Q: The target is the flagellar protein FlgN: MPLDDTLSSIEAQLQDMQAALLSSDPQTLERTAAQLRQAATTLVQALGPGVPQGAAERVQAIARRLSLVRDQLARVLALTERQAASLLPPAQGVTYGPSIASPGARIYRAPG
The starting minibinder is: PGLYIEEDDDDNFYVFYDGGEPVPFFESDREEEREMFRRDLPDVDFDRLFDLLLLIRPIKRFLKNFGRYFGEFFYLVYNN

Folding the sequences together gives this model.
């Protein structure tokens, strides 16, 4: 896949993820995250010999935008967790943290 | 007596009462399970809670895996 097409794909997927975040659309977020994962793998392979001089600024802009999206998602996560906790009875809050069980689903499988 | 939400290693969420049977959140279209929570906790907006937890899962998955999936890309960008 030509490098330009790979760069354009990632740029579009980052836009789609930011839009899905603003619309609170979990299915689109999940799909876009999978697409970004695949596109990042493809981009790393295309950049294997090094970042071409003609693409350096565009690649750096993608890296900055990806970091921004990560920071935006972390902020939305924190807000969404607080919103979920506020819906539960005030005496306990939301307890969704990881349990010890591996594979995790086994925690609720304990006798009881 | 409390209401608990737990997350497994795959970021699946489960809701249960203290001492109760855990209910998987990603089968949230299972109406009898929603009815049980609504009946027992009528002041809790479970539709909103389920929507929020459904949103949380893909975000947590992305953030937990971010370094593994994108670390090599960032290394190439910032070391060239």
């Amino acid at each position: 896949m030509p490098l330009d097409d790979t760069l354009s794909s990632i740029e579009a997927q980052l836009q789609d993820m930011q839009a899905a975040l603003l619309s609170s659309d979990p299915q689109t977020l999940e799909r876009t995250a999978a697409q970004l994962r695949q596109a990042a793998t493809t981009l790393v392979q295309a950049l294997g010999p090094g970042v071409p001089q003609g693409a350096a600024e565009r690649v750096q802009a993608i890296a900055r935008r990806l970091s921004l999206v990560r920071d935006q998602l972390a902020r939305v996560l924190a807000l969404t967790e607080r919103q979920a906790a506020s819906l539960l009875p005030p005496a306990q809050g939301v307890t969704y943290g990881p349990s010890i069980a591996s594979p995790g689903a086994r925690i609720y499988r304990a006798p009881g | 007596p409390g209401l608990y939400i737990e997350e497994d290693d795959d970021d699946n969420f489960y809701v249960f009462y203290d001492g109760g049977e855990p209910v998987p959140f990603f089968e949230s279209d299972r109406e009898e399970e929603r009815e049980m929570f609504r009946r027992d906790l009528p002041d809790v907006d479970f539709d909103r809670l389920f929507d929020l937890l459904l949103l949380i899962r893909p975000i947590k998955r992305f953030l937990k895996n971010f370094g593994r999936y994108f670390g090599e890309f960032f290394y190439l960008v910032y070391n060239n």

A: All structures and binding effects discussed here come from computation, not measurement.

Q: Step 1 is F13W/L54V. Binder F13 has no steady target contact, and L54 grazes target P26. Predicted gain, loss or no change?

A: Essentially no change, so the starting design remains the template. V54 rests against target P26, W13 stays uninvolved, and the pose shifts, costing binder Y69 its hydrogen bond to target R37.

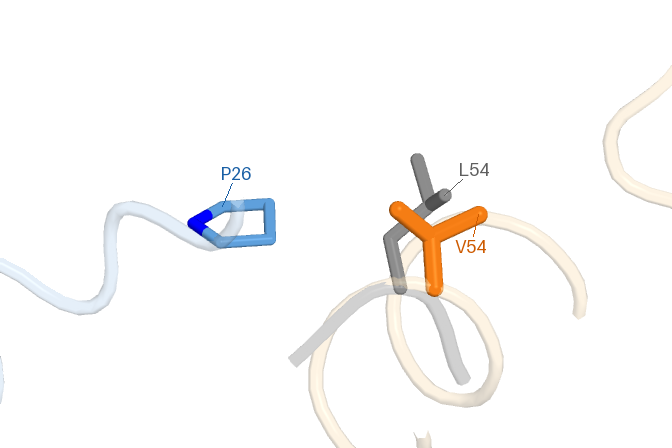
L54V beside target P26, with the old side chain gray, the new one orange and the target blue. Each close-up shows one of several predicted models, with close polar atoms joined by dashes; the text counts only contacts that most of the models share.

Q: Step 2 is L52A/Y69D/E72D. Binder L52 touches target T80, Q83 and A84, Y69 hydrogen-bonds to target R37, and E72 meets target V44. Is predicted binding better, or not?

A: Not better; about unchanged, and the template stays. A52 reaches only target A84, D72 keeps the old contact, and D69 forms a salt bridge with target R37. That charge pairing may offset the lost packing.

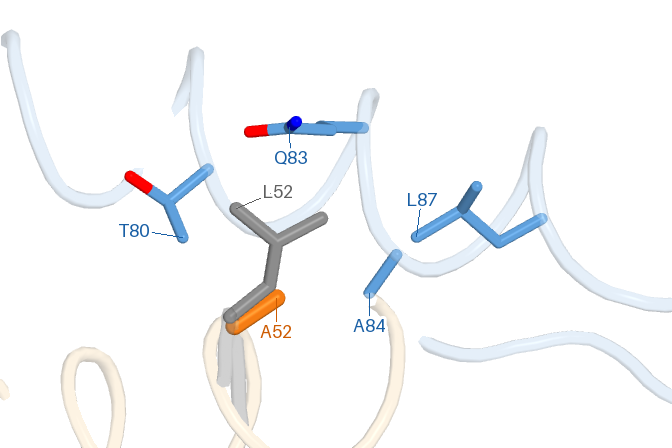
L52A with target T80, Q83, A84 and L87.

Q: Step 3 is G19I/L52F/F70L. Binder G19 lacks steady contacts, L52 lies against target T80, Q83 and A84, and F70 against target L36, R37, A40 and L66. Is predicted binding increased, decreased or unchanged?

A: Decreased, so the edits are dropped. The pose shifts, and although F52 adds target L87, L70 retains only target L66. Leucine probably cannot fill the space the ring occupied.

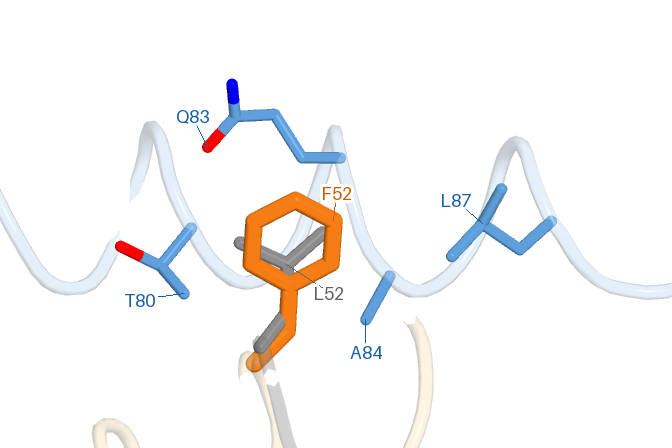
L52F with target T80, Q83, A84 and L87.

Q: Step 4 is D9R/L55M/L76V. Binder D9 is off the interface, L55 touches target S24 and P26, and L76 meets target V44. Does this do anything to binding?

A: Not really; it is predicted to be neutral, and the template stays. M55 adds target D25 and L29, V76 switches to target L47, and R9 finds no partner. Wider contact brings no evident benefit here.

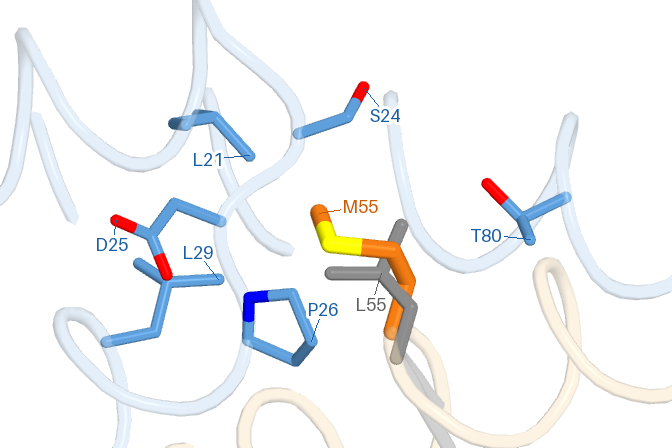
L55M with target S24, D25, P26 and L29.

Q: Step 5 is L52A/F66W/Y69D. Binder L52 sits against target T80, Q83 and A84, F66 against target L66 and R70, and Y69 against target R37. Gain, loss or no change?

A: No real change is predicted, and nothing carries forward. A52 and D69 behave as in step 2, while W66 keeps phenylalanine's partners, suggesting room for a larger ring.

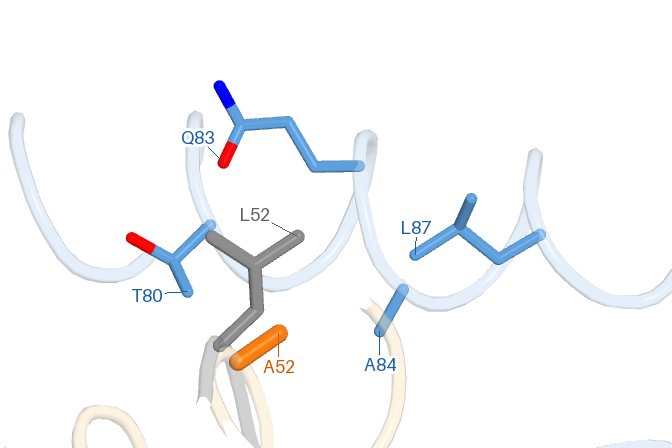
L52A beside target T80, Q83, A84 and L87.

Q: Step 6 is R48Y/L49A/F62V. Binder R48 touches target L87, L49 touches target A84 and L88, and F62 spans target M17, A33 and L73. Is binding better, or not?

A: Not better. It is predicted to be worse, so the template holds. In a shifted pose, Y48 and A49 still meet the target around L87, but V62 reaches only target L73. The small valine may leave a hydrophobic gap, though its effect is not isolated.

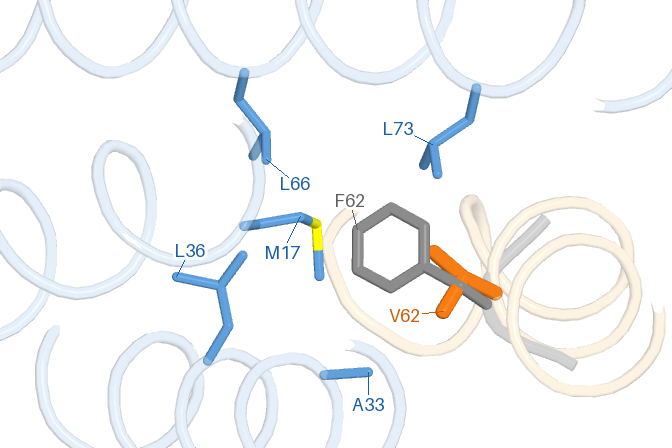
F62V among target M17, A33, L36, L66 and L73.

Q: Step 7 is L49I/I56A/E72T. Binder L49 contacts target A84 and L88, I56 contacts target L77, T80 and E81, and E72 contacts target V44. How would you classify predicted binding?

A: About unchanged, and the template stays. I49 meets target L87 and L88, T72 keeps target V44, and A56 only brushes target L77 and T80. New binder contacts with target S99 and I100 might compensate for the smaller side chain.

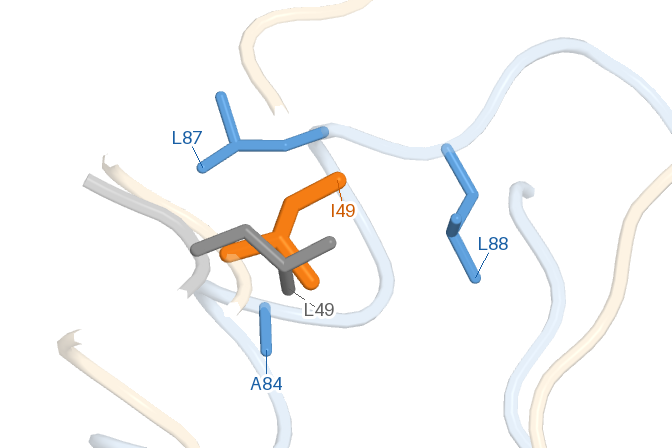
L49I with target A84, L87 and L88.

Q: Step 8 is D40Y/L41R/L54A. Binder D40 and L41 have no steady target partners, and L54 grazes target P26. Does this affect binding at all?

A: Yes, it strengthens predicted binding, and this becomes the template. A54 settles against target P26, R41 brushes target P89, and Y40 stays off the interface. Alanine may fit more snugly while favoring the binder's helix, but these small contact changes do not clearly explain the gain.

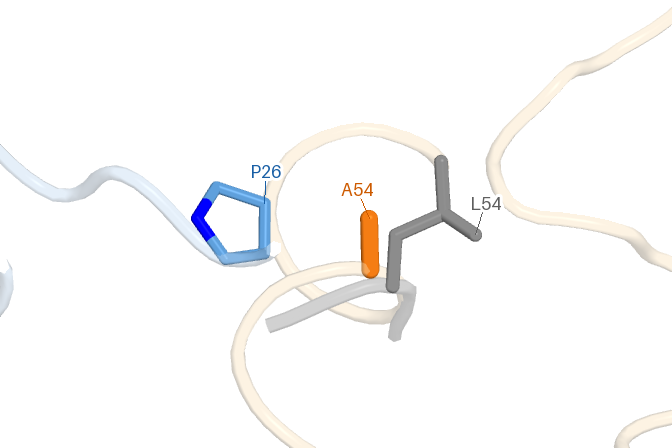
L54A beside target P26.

Q: Step 9 is F62E/F73R. Binder F62 covers target M17, A33 and L73, while F73 nestles among target L43, V59, I62, A63 and L66. Gain, loss or no change?

A: A large predicted loss, and the edits are discarded. The pose shifts. E62 touches target A33 and forms a salt bridge with target R37, but R73 has no steady contact. Charged groups are costly to bury, so these hydrophobic sites probably suit them poorly.

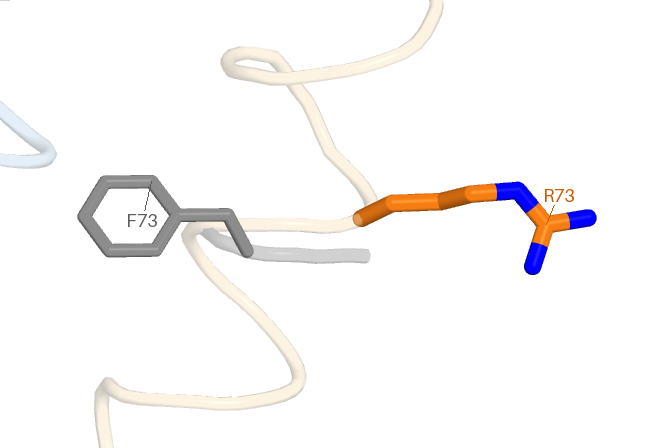
F73R, with the old binder laid onto the new pose and no target residue close enough to draw.

Q: Step 10 is G2S/Y4R. Neither binder residue has a steady target contact beforehand. Is binding better, or not?

A: Better, yes, in the prediction, and both edits join the template. R4 lies against target R109, binder F13 gains target Y108, and S2 stays free. The binder's strands may engage this target segment better, although two arginines would not attract by charge.

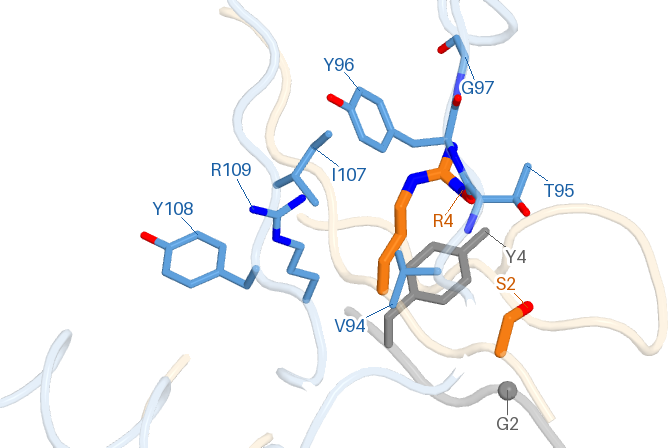
Y4R and G2S with target residues including Y96, I107, Y108 and R109.

Q: Step 11 is I5L/F66I/E72M. Binder I5 rests on target Y108, and their backbones hydrogen-bond. Binder F66 touches target L66 and R70, and E72 touches target V44. Is predicted binding increased, decreased or unchanged?

A: Decreased, so the template stands. I66 and M72 keep the old partners, but L5 loses the hydrogen bond and only skims target L88, R106 and Y108. Binder F13 also loses target Y108. Leucine favors strands less than isoleucine does, which may loosen this pairing.

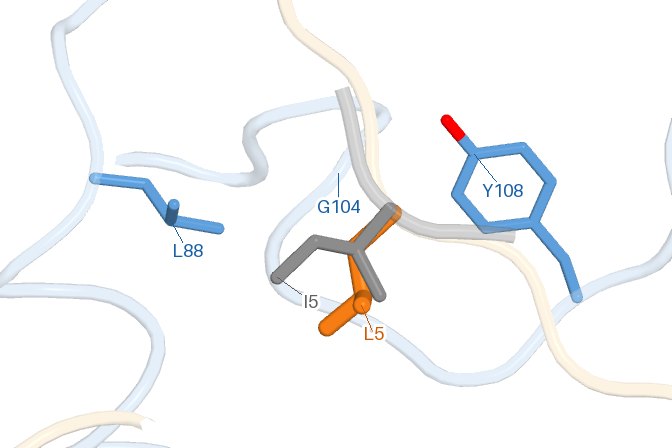
I5L with target L88, G104 and Y108.

Q: Step 12 is L3Y/R4N/E7M. Binder L3 grazes target L88, R109 and A110, R4 lies against target R109, and E7 brushes target Y108. Does this do anything to binding?

A: Yes, it weakens predicted binding and is not kept. The pose shifts, with Y3 lying along target L88 to A91 and hydrogen-bonding to the backbone of target P89 and A91. N4 and M7 have no steady partners. Losing their hold near target Y108 and R109 may outweigh the tyrosine's additions.

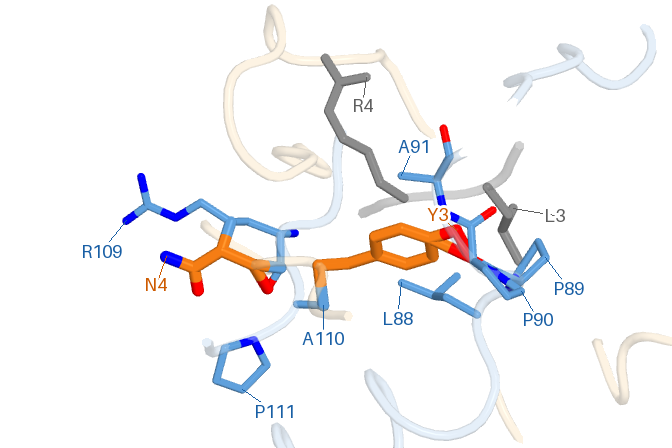
L3Y and R4N near target L88 to A91 and R109 to P111, with the old binder laid onto the new pose.

Q: Step 13 is L3Y/E6D/I56A. Binder L3 skims target L88, R109 and A110, E6 skims target Y108, and I56 contacts target L77, T80 and E81. Gain, loss or no change?

A: A predicted loss, leaving the template in place. Y3 meets target L88 and P89, D6 loses contact, and A56 keeps only a light touch. Binder F13 and A54 lose their partners too. I56A was tolerated in step 7, whereas L3Y recurs in a loss, so suspicion leans toward tyrosine without settling there.

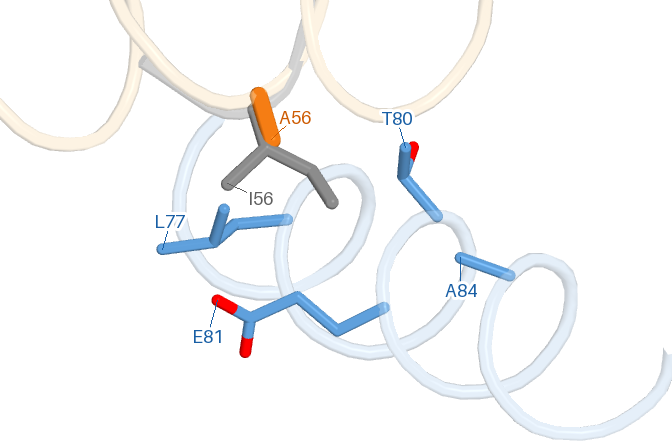
I56A with target L77, T80, E81 and A84.

Q: Step 14 is I5M/D9M/E72F. Binder I5 touches and hydrogen-bonds to target Y108, D9 is free, and E72 meets target V44. Is binding better, or not?

A: No, it is predicted to be worse, and the template stays. M5 preserves both interactions, F72 keeps target V44, and M9 brushes target S102 and P103. Binder E6 even gains a hydrogen bond to target S99. The contacts do not explain this loss.

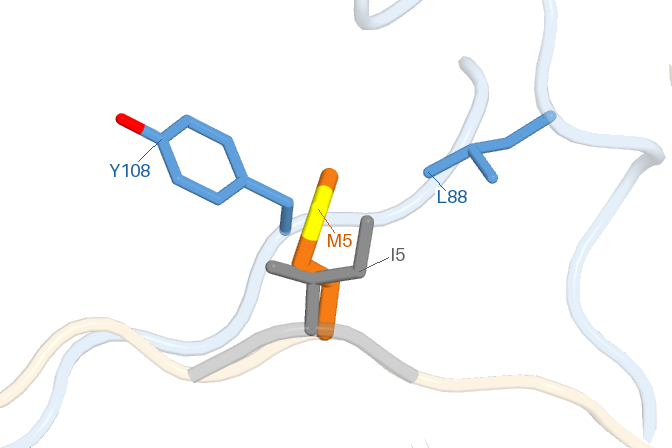
I5M with target L88 and Y108.

Q: Step 15 is L52F/F62S/F73L. Binder L52 touches target T80, Q83 and A84; F62 covers target M17, A33, L36 and L73; and F73 sits among target L43, V44, V59, I62, A63 and L66. How would you classify predicted binding?

A: Decreased, so the edits are dropped. F52 adds target L87, but S62 makes only glancing contacts and binder L73 retains just target L43. Removing both rings probably leaves their sites underfilled, even though leucine is hydrophobic.

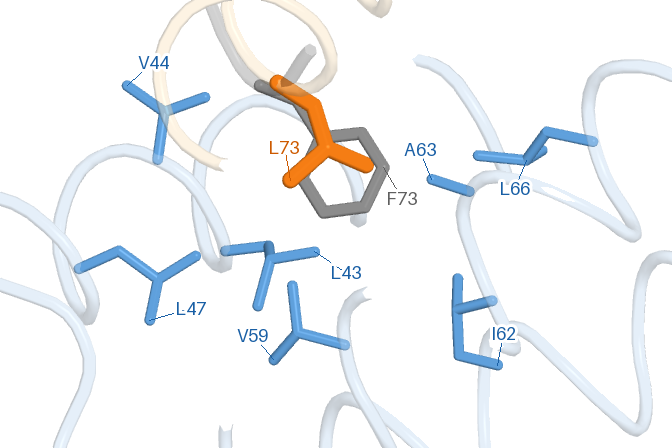
F73L among target L43, V44, L47, V59, I62, A63 and L66.

Q: Step 16 is E6I/F16L/I59V. Binder E6 grazes target Y108, F16 has no steady partner, and I59 touches target L29, L73 and L77. Does this affect binding at all?

A: Yes, predicted binding weakens, and the template holds. Binder V59 keeps only target L73, I6 brushes target R106 and I107, and L16 stays uninvolved. Valine is one carbon smaller than isoleucine and may no longer bridge the target's helices.

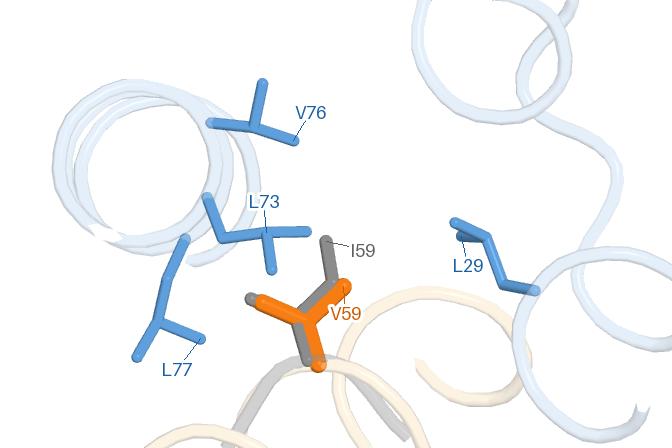
I59V with target L29, L73, V76 and L77.

Q: Step 17 is R4V/D45F/E72W. Binder R4 contacts target R109, D45 skims target L87, and E72 meets target V44. Gain, loss or no change?

A: A predicted loss, so nothing carries forward. Each new residue keeps the old partner, but binder F13 loses target Y108 and binder V77 loses target A63. Replacing charged side chains with hydrophobic ones gains no partners here, and the cost may be indirect.

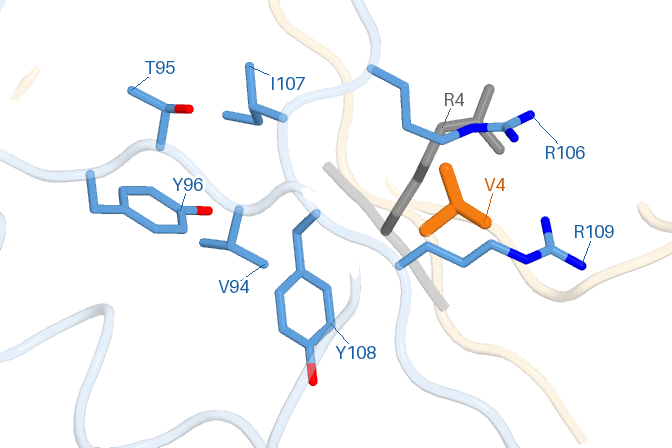
R4V with target residues including Y96, Y108 and R109.

Q: Step 18 is V15A/F16Y/P58I. Binder V15 and F16 lack steady target contacts, and P58 touches target P26 and E30. Is binding better, or not?

A: Better, yes, by prediction, and this becomes the template. I58 adds target L29, while A15 and Y16 stay off the interface. Binder I5 gains target L88, and E6 gains target A105 and R106. Replacing proline may steady the helix while adding hydrophobic reach, though the other edits could contribute.

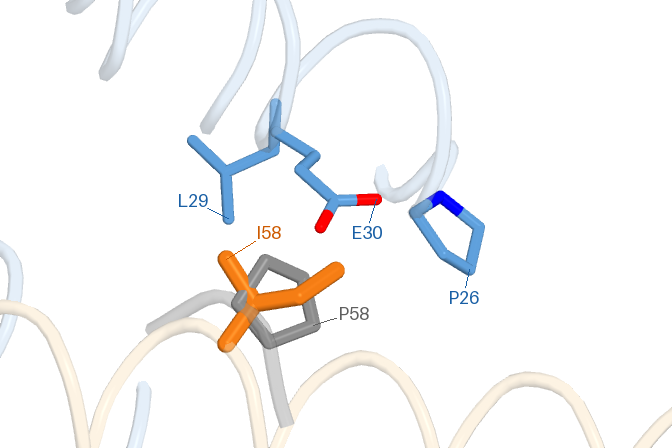
P58I with target P26, L29 and E30.

Q: Step 19 is R4H/Y16F/I58A. Binder R4 and Y16 have no steady partners in this template, and I58 touches target P26, L29 and E30. Is predicted binding increased, decreased or unchanged?

A: Decreased, so the template stays. A58 falls short of target L29, H4 and F16 make no steady contact, and binder E6 loses target A105 and R106. Alanine suits helices, so isoleucine's reach may matter beyond simply replacing proline, although position 16 also reverts here.

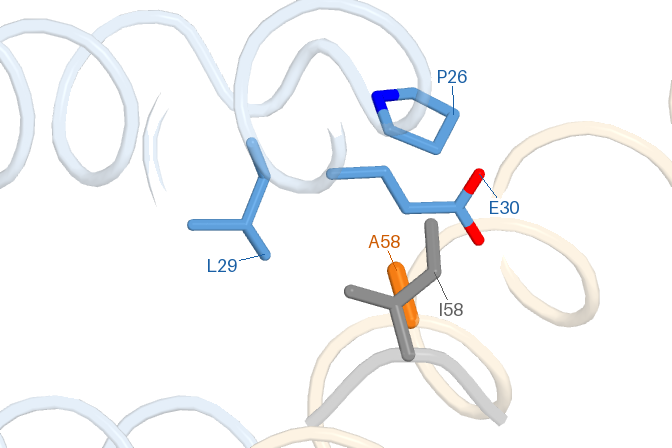
I58A with target P26, L29 and E30.

Q: Which design comes out best overall?

A: The template from step 18, carrying G2S/Y4R/V15A/F16Y/D40Y/L41R/L54A/P58I. It is predicted to bind far better than the start, with a confidently modelled interface.
Its sequence is: PSLRIEEDDDDNFYAYYDGGEPVPFFESDREEEREMFRRYRPDVDFDRLFDLLALIRIIKRFLKNFGRYFGEFFYLVYNN

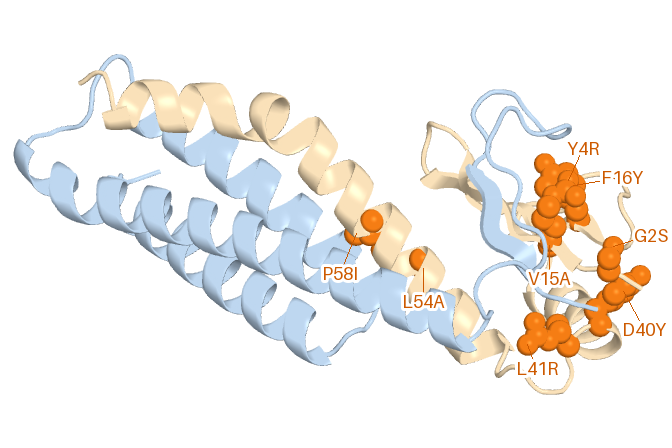
The final complex, with the target pale blue, the binder pale orange and side chains that differ from the start as orange spheres.

Q: What does this target want from a binder?

A: The predictions favor a long helix with a bulky hydrophobic face against FlgN's helices. Because edits come in groups, each position's role is an inference. The core appears to need aromatic rings at binder 62, by target A33 and L73; at binder 70, by target L36 and A40; and at binder 73, among target L43, V59 and I62. Isoleucines at binder 58 and 59 are favored for reaching target L29, and alanine suffices at binder 54.

The predictions also favor a binder strand alongside target R106 to Y108. In the best design, binder E7 hydrogen-bonds to both of those residues, F13 rests on target Y108, and I5 meets target L88. Binder R4 is worth retaining, though it ends without a steady contact.

The main things to avoid are smaller or charged replacements for those core rings and shorter side chains at binder 58 or 59. Tyrosine at binder 3, replacements for I5, phenylalanine at 52 and large hydrophobic residues at 72 also appear only in designs predicted to bind worse.